A binder for this site on the YbjN domain-containing protein from Corynebacterium has a mixed surface to cover. The strands carry greasy side chains right beside charged ones, and burying the first kind risks cutting the second off from water. The binder here is a 126-residue nanobody that approaches mainly through its CDR3 loop. All structures and outcomes below are computed, not measured in the lab.

Target sequence: MTSPTPVTLEAVADVFRGRDLNFQVEDDKLLSGFENCSIFFALSDDSLVFESIWRGMAPQDLAPQLLFTINNLNQARFAPTLRMLETADGMLATSATRTIDAAEGLTDEQLEVFVISTIQMTLETFAQIEQSLPALVDWTDTHDEHH

Starting nanobody: AVQLQASGGGFVQPGGSLRLSCAASGFTSGNYGMGWFRQAPGKEREFVSAISSNGGTTYYADSVKGRFTISRDNSKNTVYLQMNSLRAEDTATYYCARDIDPRILLAGYQRYYSVWGQGTQVTVSS

Predicted complex (target, then binder):
């Protein structure tokens, strides 16, 4: 058990290294991803911010279905917070966010719990969107995936 | 090292034109969406324009539509911003940046961009 220390992106990178997760540090962000999403961690003021963008993109006429799914998940789960975003192409993306106050720093254990649990909850939440809206899951290999 | 180099700024009178360049090194810029932002003194950085990885989709802030044109030459690893009919309110430091996700062009939000180039100053004054 260690004392709280200032949170840095290198400390987040150490959590990724310890879990054998790939990442890149670019400017003020630690970037990573999974098959179904991109993620980043950033320091903003005195907080560590997580954001993830789900890979699925909805056309505008599916906005009610996507919003209904998002709102249900937001009511059912304490984190992450889901939002619908319009992209430059006029499609609808889904963002997942979570923030932890780090003004007094975090212990190594607190940081690891935040990083790992946030990723796990986000992946679980996106998996539920994919089950609810399978028409938006057309960006991987075909349904008959060959190996 | 992954870098972006913005250039082409300068002093110009109202109604004039400038062409900014954003040269990428250390990565293949053609795999990413790219954007231009600007910041005037005492103001927050604001979105100007974005372009998809293959150049097929472009997007502009309302304040610059019809006057600015974003383009790219992926063979030169370079993105351009042609600025015509410049106005005093276009005075700012202009920054280029890379979209953090090559699959998603989230044009208007600076938090979705990384690998920020150093700025190039554009000054429009009589």
């Amino acid at each position: 058990m260690t004392s709280p220390t200032p949170v840095t992106l290198e400390a987040v990178a150490d959590v990724f290294r310890g879990r054998d997760l790939n990442f890149q540090v670019e400017d003020d962000k630690l970037l990573s991803g999974f098959e179904n999403c991109s993620i980043f961690f950033a320091l903003s003021d005195d907080s560590l911010v997580f954001e993830s963008i789900w890979r699925g993109m909805a056309p505008q006429d599916l906005a009610p279905q996507l919003l209904f799914t998002i709102n249900n998940l937001n009511q059912a789960r304490f984190a992450p917070t889901l939002r619908m975003l319009e992209t430059a192409d006029g499609m609808l993306a889904t963002s997942a966010t979570r923030t932890i106050d780090a003004a007094e720093g975090l212990t190594d254990e607190q940081l690891e719990v935040f990083v790992i649990s946030t990723i796990q909850m986000t992946l679980e939440t996106f998996a539920q969107i994919e089950q609810s809206l399978p028409a938006l899951v057309d960006w991987t290999d075909t349904h008959d995936e060959h190996h | 090292a992954v870098q972006l180099q913005a250039s082409g700024g300068g002093f110009v009178q109202p109604g004039g034109s400038l062409r900014l360049s954003c040269a990428a090194s250390g990565f293949t810029s053609g795999n990413y969406g790219m954007g231009w932002f600007r910041q005037a003194p005492g103001k927050e950085r604001e979105f100007v324009s974005a372009i998809s990885s293959n150049g097929g989709t472009t997007y502009y802030a309302d304040s610059v539509k019809g006057r600015f044109t974003i383009s790219r030459d992926n063979s030169k690893n370079t993105v351009y911003l042609q600025m015509n009919s410049l106005r005093a309110e276009d005075t700012a430091t202009y920054y280029c940046a890379r979209d953090i996700d090559p699959r998603i062009l989230l044009a208007g939000y600076q938090r979705y961009y990384s690998v920020w180039g150093q700025g190039t100053q554009v000054t429009v004054s009589s």

Numbering is sequential along each chain and follows no antibody scheme. Residues belong to the binder unless marked as the target's. Each trial alters the template, the best design so far, and is compared with it.

## Trial 1: An acid in CDR2

Predicted binding improves after p.Asn54Asp. The change adds a negative charge while keeping the side chain's size. Neither residue touches the target consistently, so the contacts do not explain the gain. Asp54 joins the template.

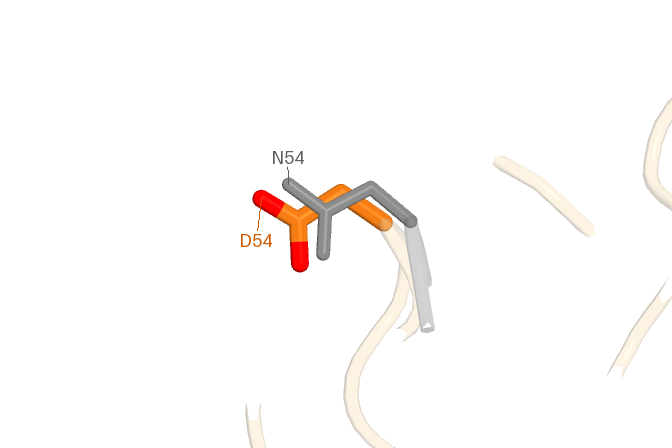
Close-up of p.Asn54Asp, old side chain gray and new one orange, with no target residue (blue in other close-ups) near enough to draw. Only one of the repeated predictions is pictured each time, with dashes for its possible hydrogen bonds; the text follows the consensus of the predictions, so the two can differ.

## Trial 2: Serine to asparagine

Introducing p.Ser114Asn sharply decreases predicted affinity. In CDR3, Ser114 hydrogen-bonds to target Glu26. Asparagine can donate such a bond too, but may be too big here. The variant has no reliable bound structure in which to check, and is dropped.

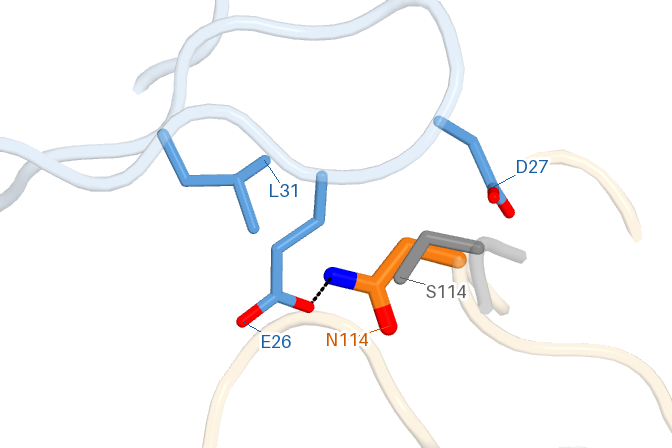
The change p.Ser114Asn beside target Glu26, Asp27 and Leu31.

## Trial 3: The end of CDR3

After p.Tyr113Arg + p.Val115Tyr, modelled affinity is far lower. Tyr113 and Val115 make backbone hydrogen bonds to target Lys29 and Asp27, respectively, and Val115 rests against target Glu26. New side chains might unsettle that backbone, but the variant cannot be placed with confidence. The template stands.

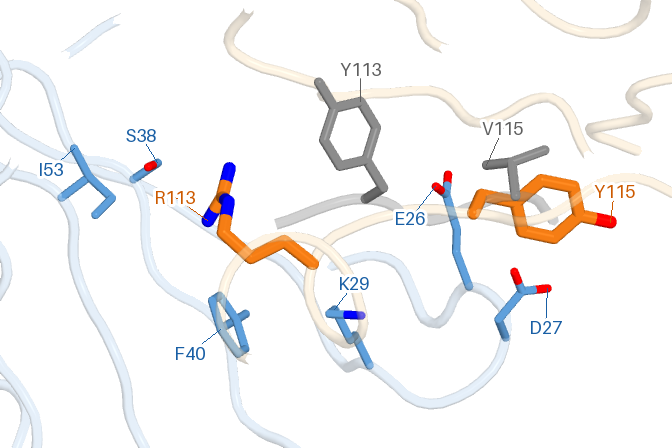
The p.Tyr113Arg + p.Val115Tyr variant laid onto the template's pose, near target Glu26, Asp27 and Lys29.

## Trial 4: Arginine in CDR2

Incorporating p.Thr57Arg is expected to leave affinity about the same. Thr57 touches target Ala88 and hydrogen-bonds to target Asp89, whereas arginine finds no lasting partner despite its positive charge. Those contacts appear dispensable, though Thr57 stays.

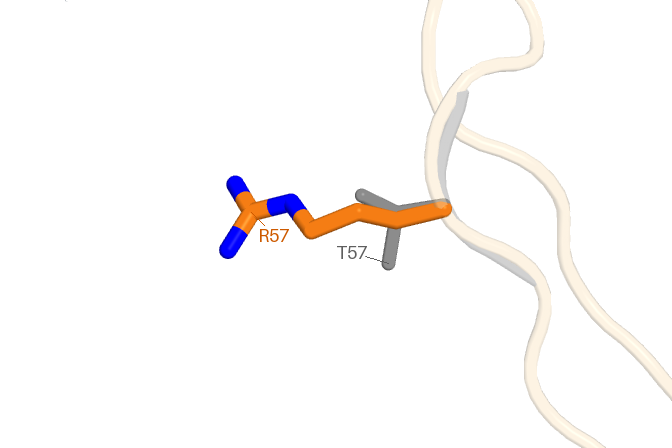
The change p.Thr57Arg, with the old binder laid onto the new pose and no target residue in range.

## Trial 5: Histidine and glutamine

Computed binding falls steeply after p.Arg111His + p.Tyr113Gln. Both original CDR3 residues make backbone hydrogen bonds to target Lys29, and Arg111 forms a salt bridge with target Glu51. Histidine, shorter and mostly neutral, is probably a poor substitute, but no dependable pose emerges and either change could be responsible. Neither is kept.

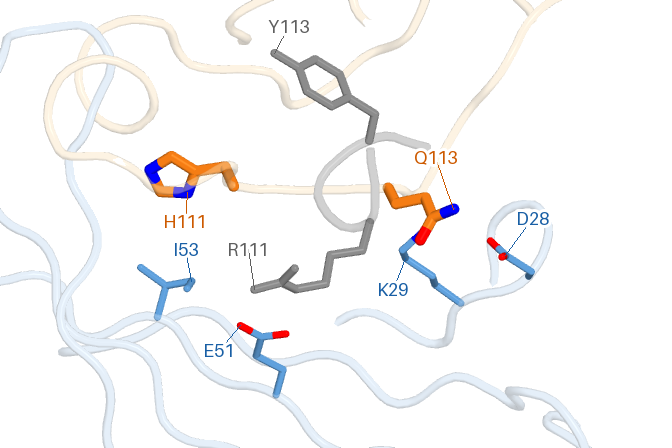
The p.Arg111His + p.Tyr113Gln variant laid onto the template's pose, near target Lys29 and Glu51.

## Trial 6: Two similar side chains

Introducing p.Leu105Val + p.Arg111Lys decreases predicted affinity. Lys111 preserves arginine's bonds to target Lys29 and Glu51. Earlier in CDR3, Leu105 lies against target Ala88 and pairs with it backbone to backbone, while valine merely grazes target Thr87. That points toward the valine without isolating it. The template is unchanged.

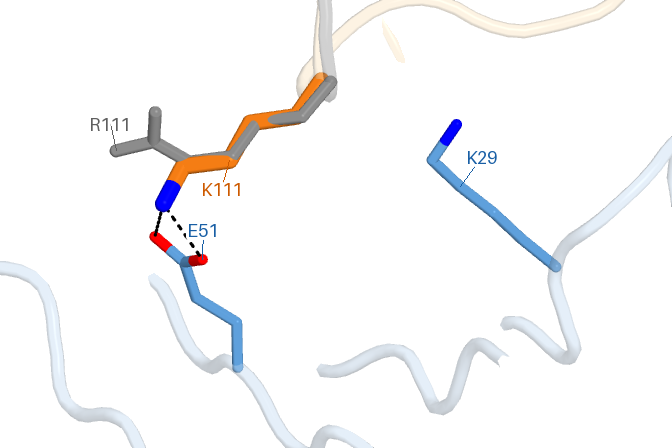
The change p.Arg111Lys with target Lys29 and Glu51.

## Trial 7: Arginine and proline

After p.Tyr109Arg + p.Arg111Pro, computed affinity is much lower. Tyr109 in CDR3 only brushes target Leu85 and Glu86. Proline at 111 removes the charge that pairs with target Glu51 and constrains the backbone, making it the likelier cause, although the variant's placement is uncertain. The pair is discarded.

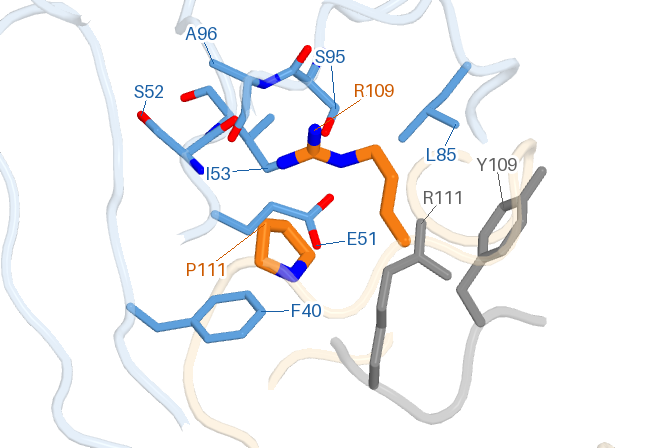
The p.Tyr109Arg + p.Arg111Pro variant laid onto the template's pose, near target Phe40, Glu51 and Leu85.

## Trial 8: A ring at 114

Incorporating p.Ser114Phe is expected to reduce affinity greatly. The ring cannot replace serine's hydrogen bond to target Glu26, and no convincing complex forms in the model. Together with the asparagine result, this suggests a need for something both small and polar. Ser114 stays.

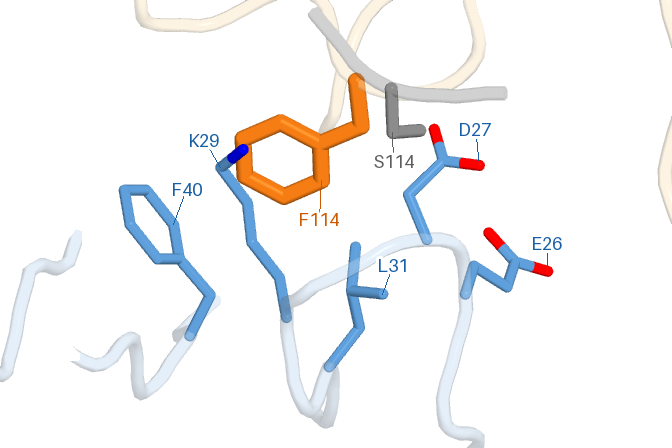
The change p.Ser114Phe among target Glu26, Lys29, Leu31 and Phe40.

## Trial 9: Glutamate and tryptophan

Predicted binding is far weaker after p.Ile104Glu + p.Arg111Trp. Ile104 in CDR3 nestles against target Met57 and Thr87, an unlikely home for a charge, and tryptophan cannot form a salt bridge with target Glu51. Neither newcomer holds a contact. The binder shifts, and Arg103 loses its hydrogen bond to the backbone of target Glu35. Both changes are dropped.

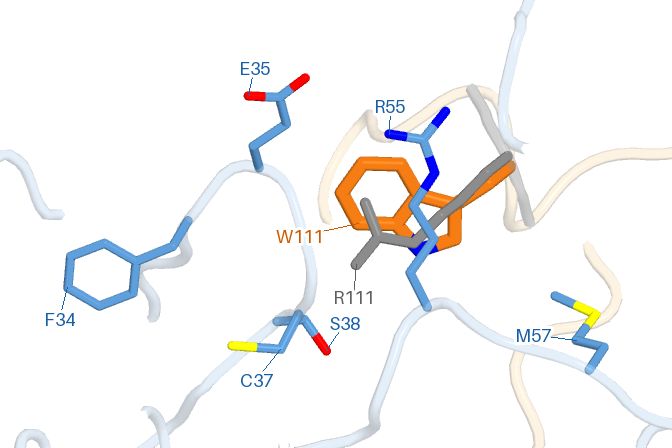
The change p.Arg111Trp, with the old binder laid onto the new pose, near target Phe34, Glu35 and Arg55.

## Trial 10: Two serines

Introducing p.Tyr109Ser + p.Arg111Ser greatly decreases modelled affinity. Serine offers neither tyrosine's bulk near target Leu85 nor arginine's charge for target Glu51. The lost salt bridge may contribute, but there is no trustworthy pose to inspect. The template stands.

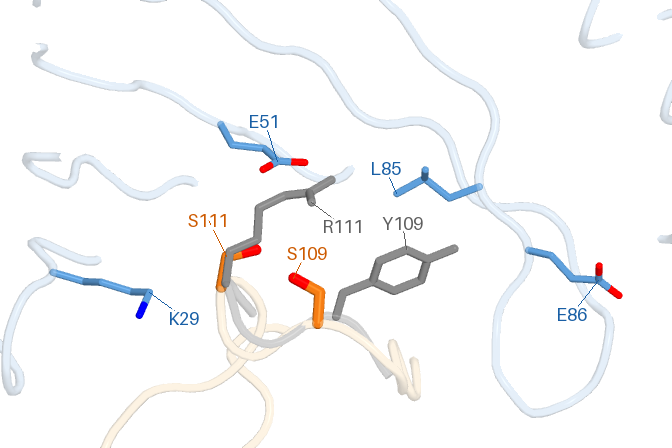
The changes p.Tyr109Ser + p.Arg111Ser with target Lys29, Glu51, Leu85 and Glu86.

## Trial 11: Arginine at 112

After p.Tyr112Arg, predicted affinity is far lower. This CDR3 tyrosine serves both sides of the site's chemistry, lying against target Phe40, Ile53 and Leu85 while hydrogen-bonding to target Glu51. Arginine could pair with the acid but presumably cannot replace the ring. The variant has no well-defined placement, and Tyr112 stays.

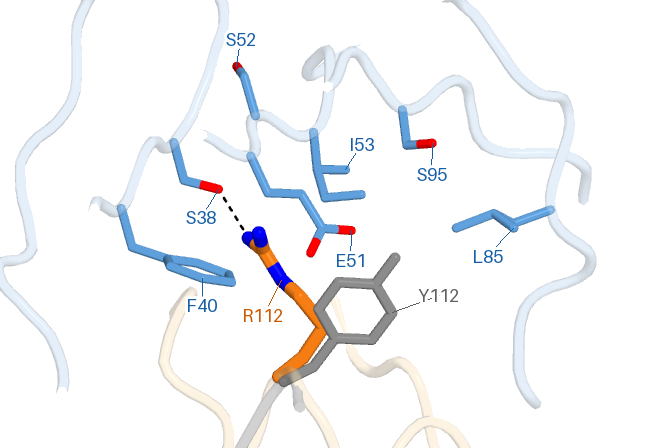
The change p.Tyr112Arg among target Phe40, Glu51, Ile53 and Leu85.

## Trial 12: Isoleucine and glycine

Incorporating p.Leu106Ile + p.Arg111Gly is expected to reduce affinity. CDR3 position 106 trades its contact with target Ile53 for target Thr87. Gly111 loses both the salt bridge and the backbone hydrogen bond, just skimming target Lys29 and Phe40. Yet the drop is milder than in earlier pairs that removed this charge, so the bridge alone probably does not explain those. Neither change is kept.

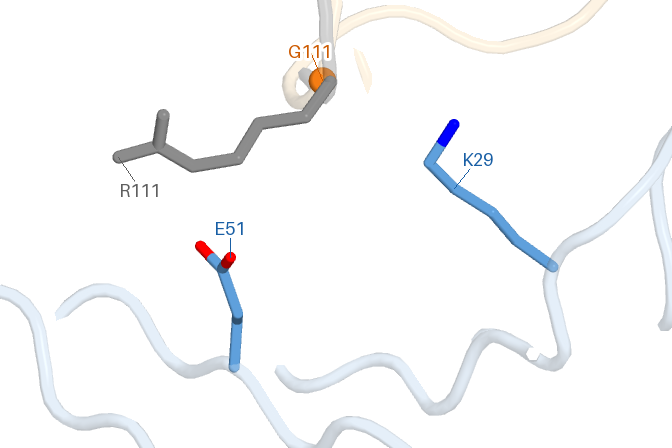
The change p.Arg111Gly with target Lys29 and Glu51.

## Trial 13: CDR1 and CDR3 together

Computed binding improves after p.Ser29Phe + p.Tyr109Arg. Position 29 in CDR1 has no stable contact before or after, Arg109 gives up tyrosine's faint touch on target Leu85 and Glu86, and Tyr112 loses contact with target Ile53. None of this explains the gain, and neither change can claim it alone. Both enter the template.

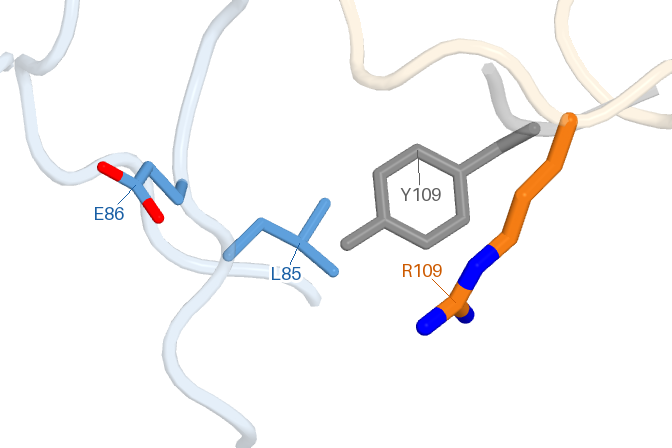
The change p.Tyr109Arg with target Leu85 and Glu86.

## Trial 14: Two arginines

Introducing p.Tyr112Arg + p.Ser114Arg sharply decreases predicted affinity. The original hydroxyls bond to target Glu51 and Glu26, so positive charges might look attractive here, but the variant finds no reliable pose. As in the single changes at these positions, side-chain shape seems to matter. The pair is discarded.

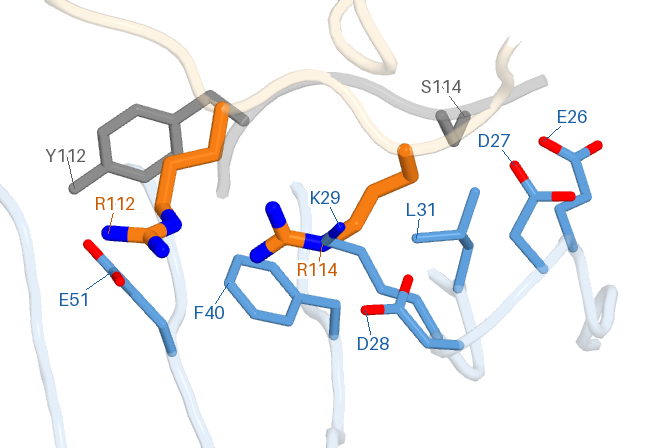
The p.Tyr112Arg + p.Ser114Arg variant laid onto the template's pose, near target Glu26, Phe40 and Glu51.

## Trial 15: Lysine and isoleucine

After p.Arg103Lys + p.Leu106Ile, modelled affinity is much lower. Arg103 in CDR3 leans on target Arg55 despite their like charges and bonds to the backbone of target Glu35. Lysine keeps only the likely repulsion. Position 106 also moves from target Ile53 to target Leu85, and Tyr112 loses target Phe40. Either change could be responsible, and neither is kept.

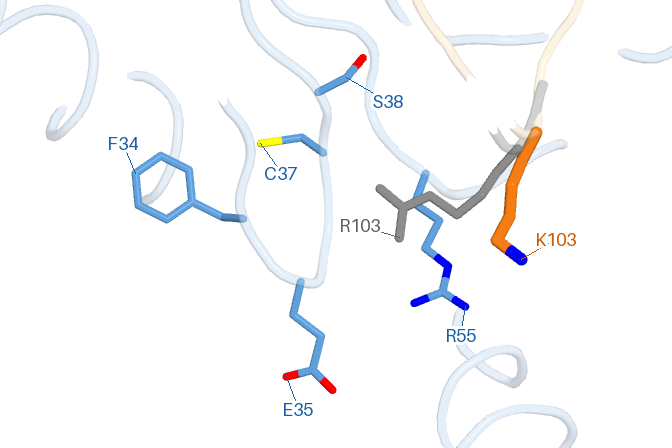
The change p.Arg103Lys near target Phe34, Glu35 and Arg55.

## Trial 16: Lysine and tyrosine

Incorporating p.Arg98Lys + p.Arg103Tyr is expected to boost affinity. At the start of CDR3, Lys98 retains the salt bridge to target Glu26 and now packs against it too. Tyr103 hydrogen-bonds to the target backbone at Phe34 instead of Glu35, and rests on target Cys37 and Arg55 with no charge conflict. Ile104 also gains target Ala93, while Leu106 gains target Leu85 and Thr87. Less repulsion and closer packing plausibly help, though the two changes are not tested apart. Both are carried forward.

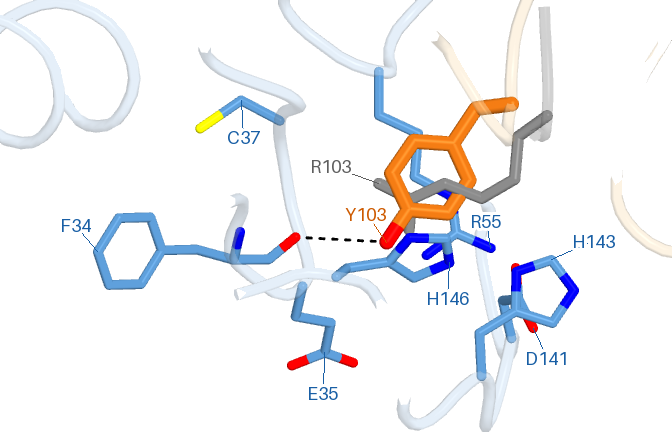
The change p.Arg103Tyr near target Phe34, Glu35, Cys37 and Arg55.

## What this target wants

The best design carries p.Ser29Phe + p.Asn54Asp + p.Arg98Lys + p.Arg103Tyr + p.Tyr109Arg. Its predicted binding is far better than the starting nanobody's, and its interface is modelled with confidence.

Final sequence: AVQLQASGGGFVQPGGSLRLSCAASGFTFGNYGMGWFRQAPGKEREFVSAISSDGGTTYYADSVKGRFTISRDNSKNTVYLQMNSLRAEDTATYYCAKDIDPYILLAGRQRYYSVWGQGTQVTVSS

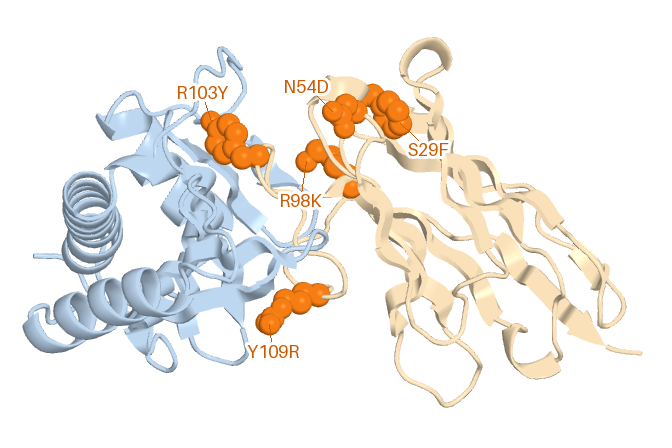
The final complex, with the target pale blue, the binder pale orange and side chains that differ from the start as orange spheres.

The predictions favor a CDR3 that covers the greasy residues while giving nearby acids a partner. Tyr112 does both, with its ring on target Phe40, Ile53 and Leu85 and a hydrogen bond to target Glu51. Aliphatic side chains at 100 and 104 to 106 extend the cover. Positive residues at 98 and 111 meet target Glu26 and Glu51, respectively, and position 114 prefers serine's small hydroxyl. Beside target Arg55, a neutral aromatic at 103 appears to fit well.

Backbone hydrogen bonds complete the interface, linking 105 to target Ala88, 111 and 113 to target Lys29, and 115 and 116 to target Asp27. Phe29, Asp54 and Arg109 come with predicted gains that direct contacts leave unexplained.

The predictions argue against enlarging Ser114 or trading Tyr112 for arginine just because an acid is nearby. They also disfavor every variant that replaces Arg111, Tyr113, Leu105 or Leu106, even with a similar side chain, although each of those changes is tested only alongside another.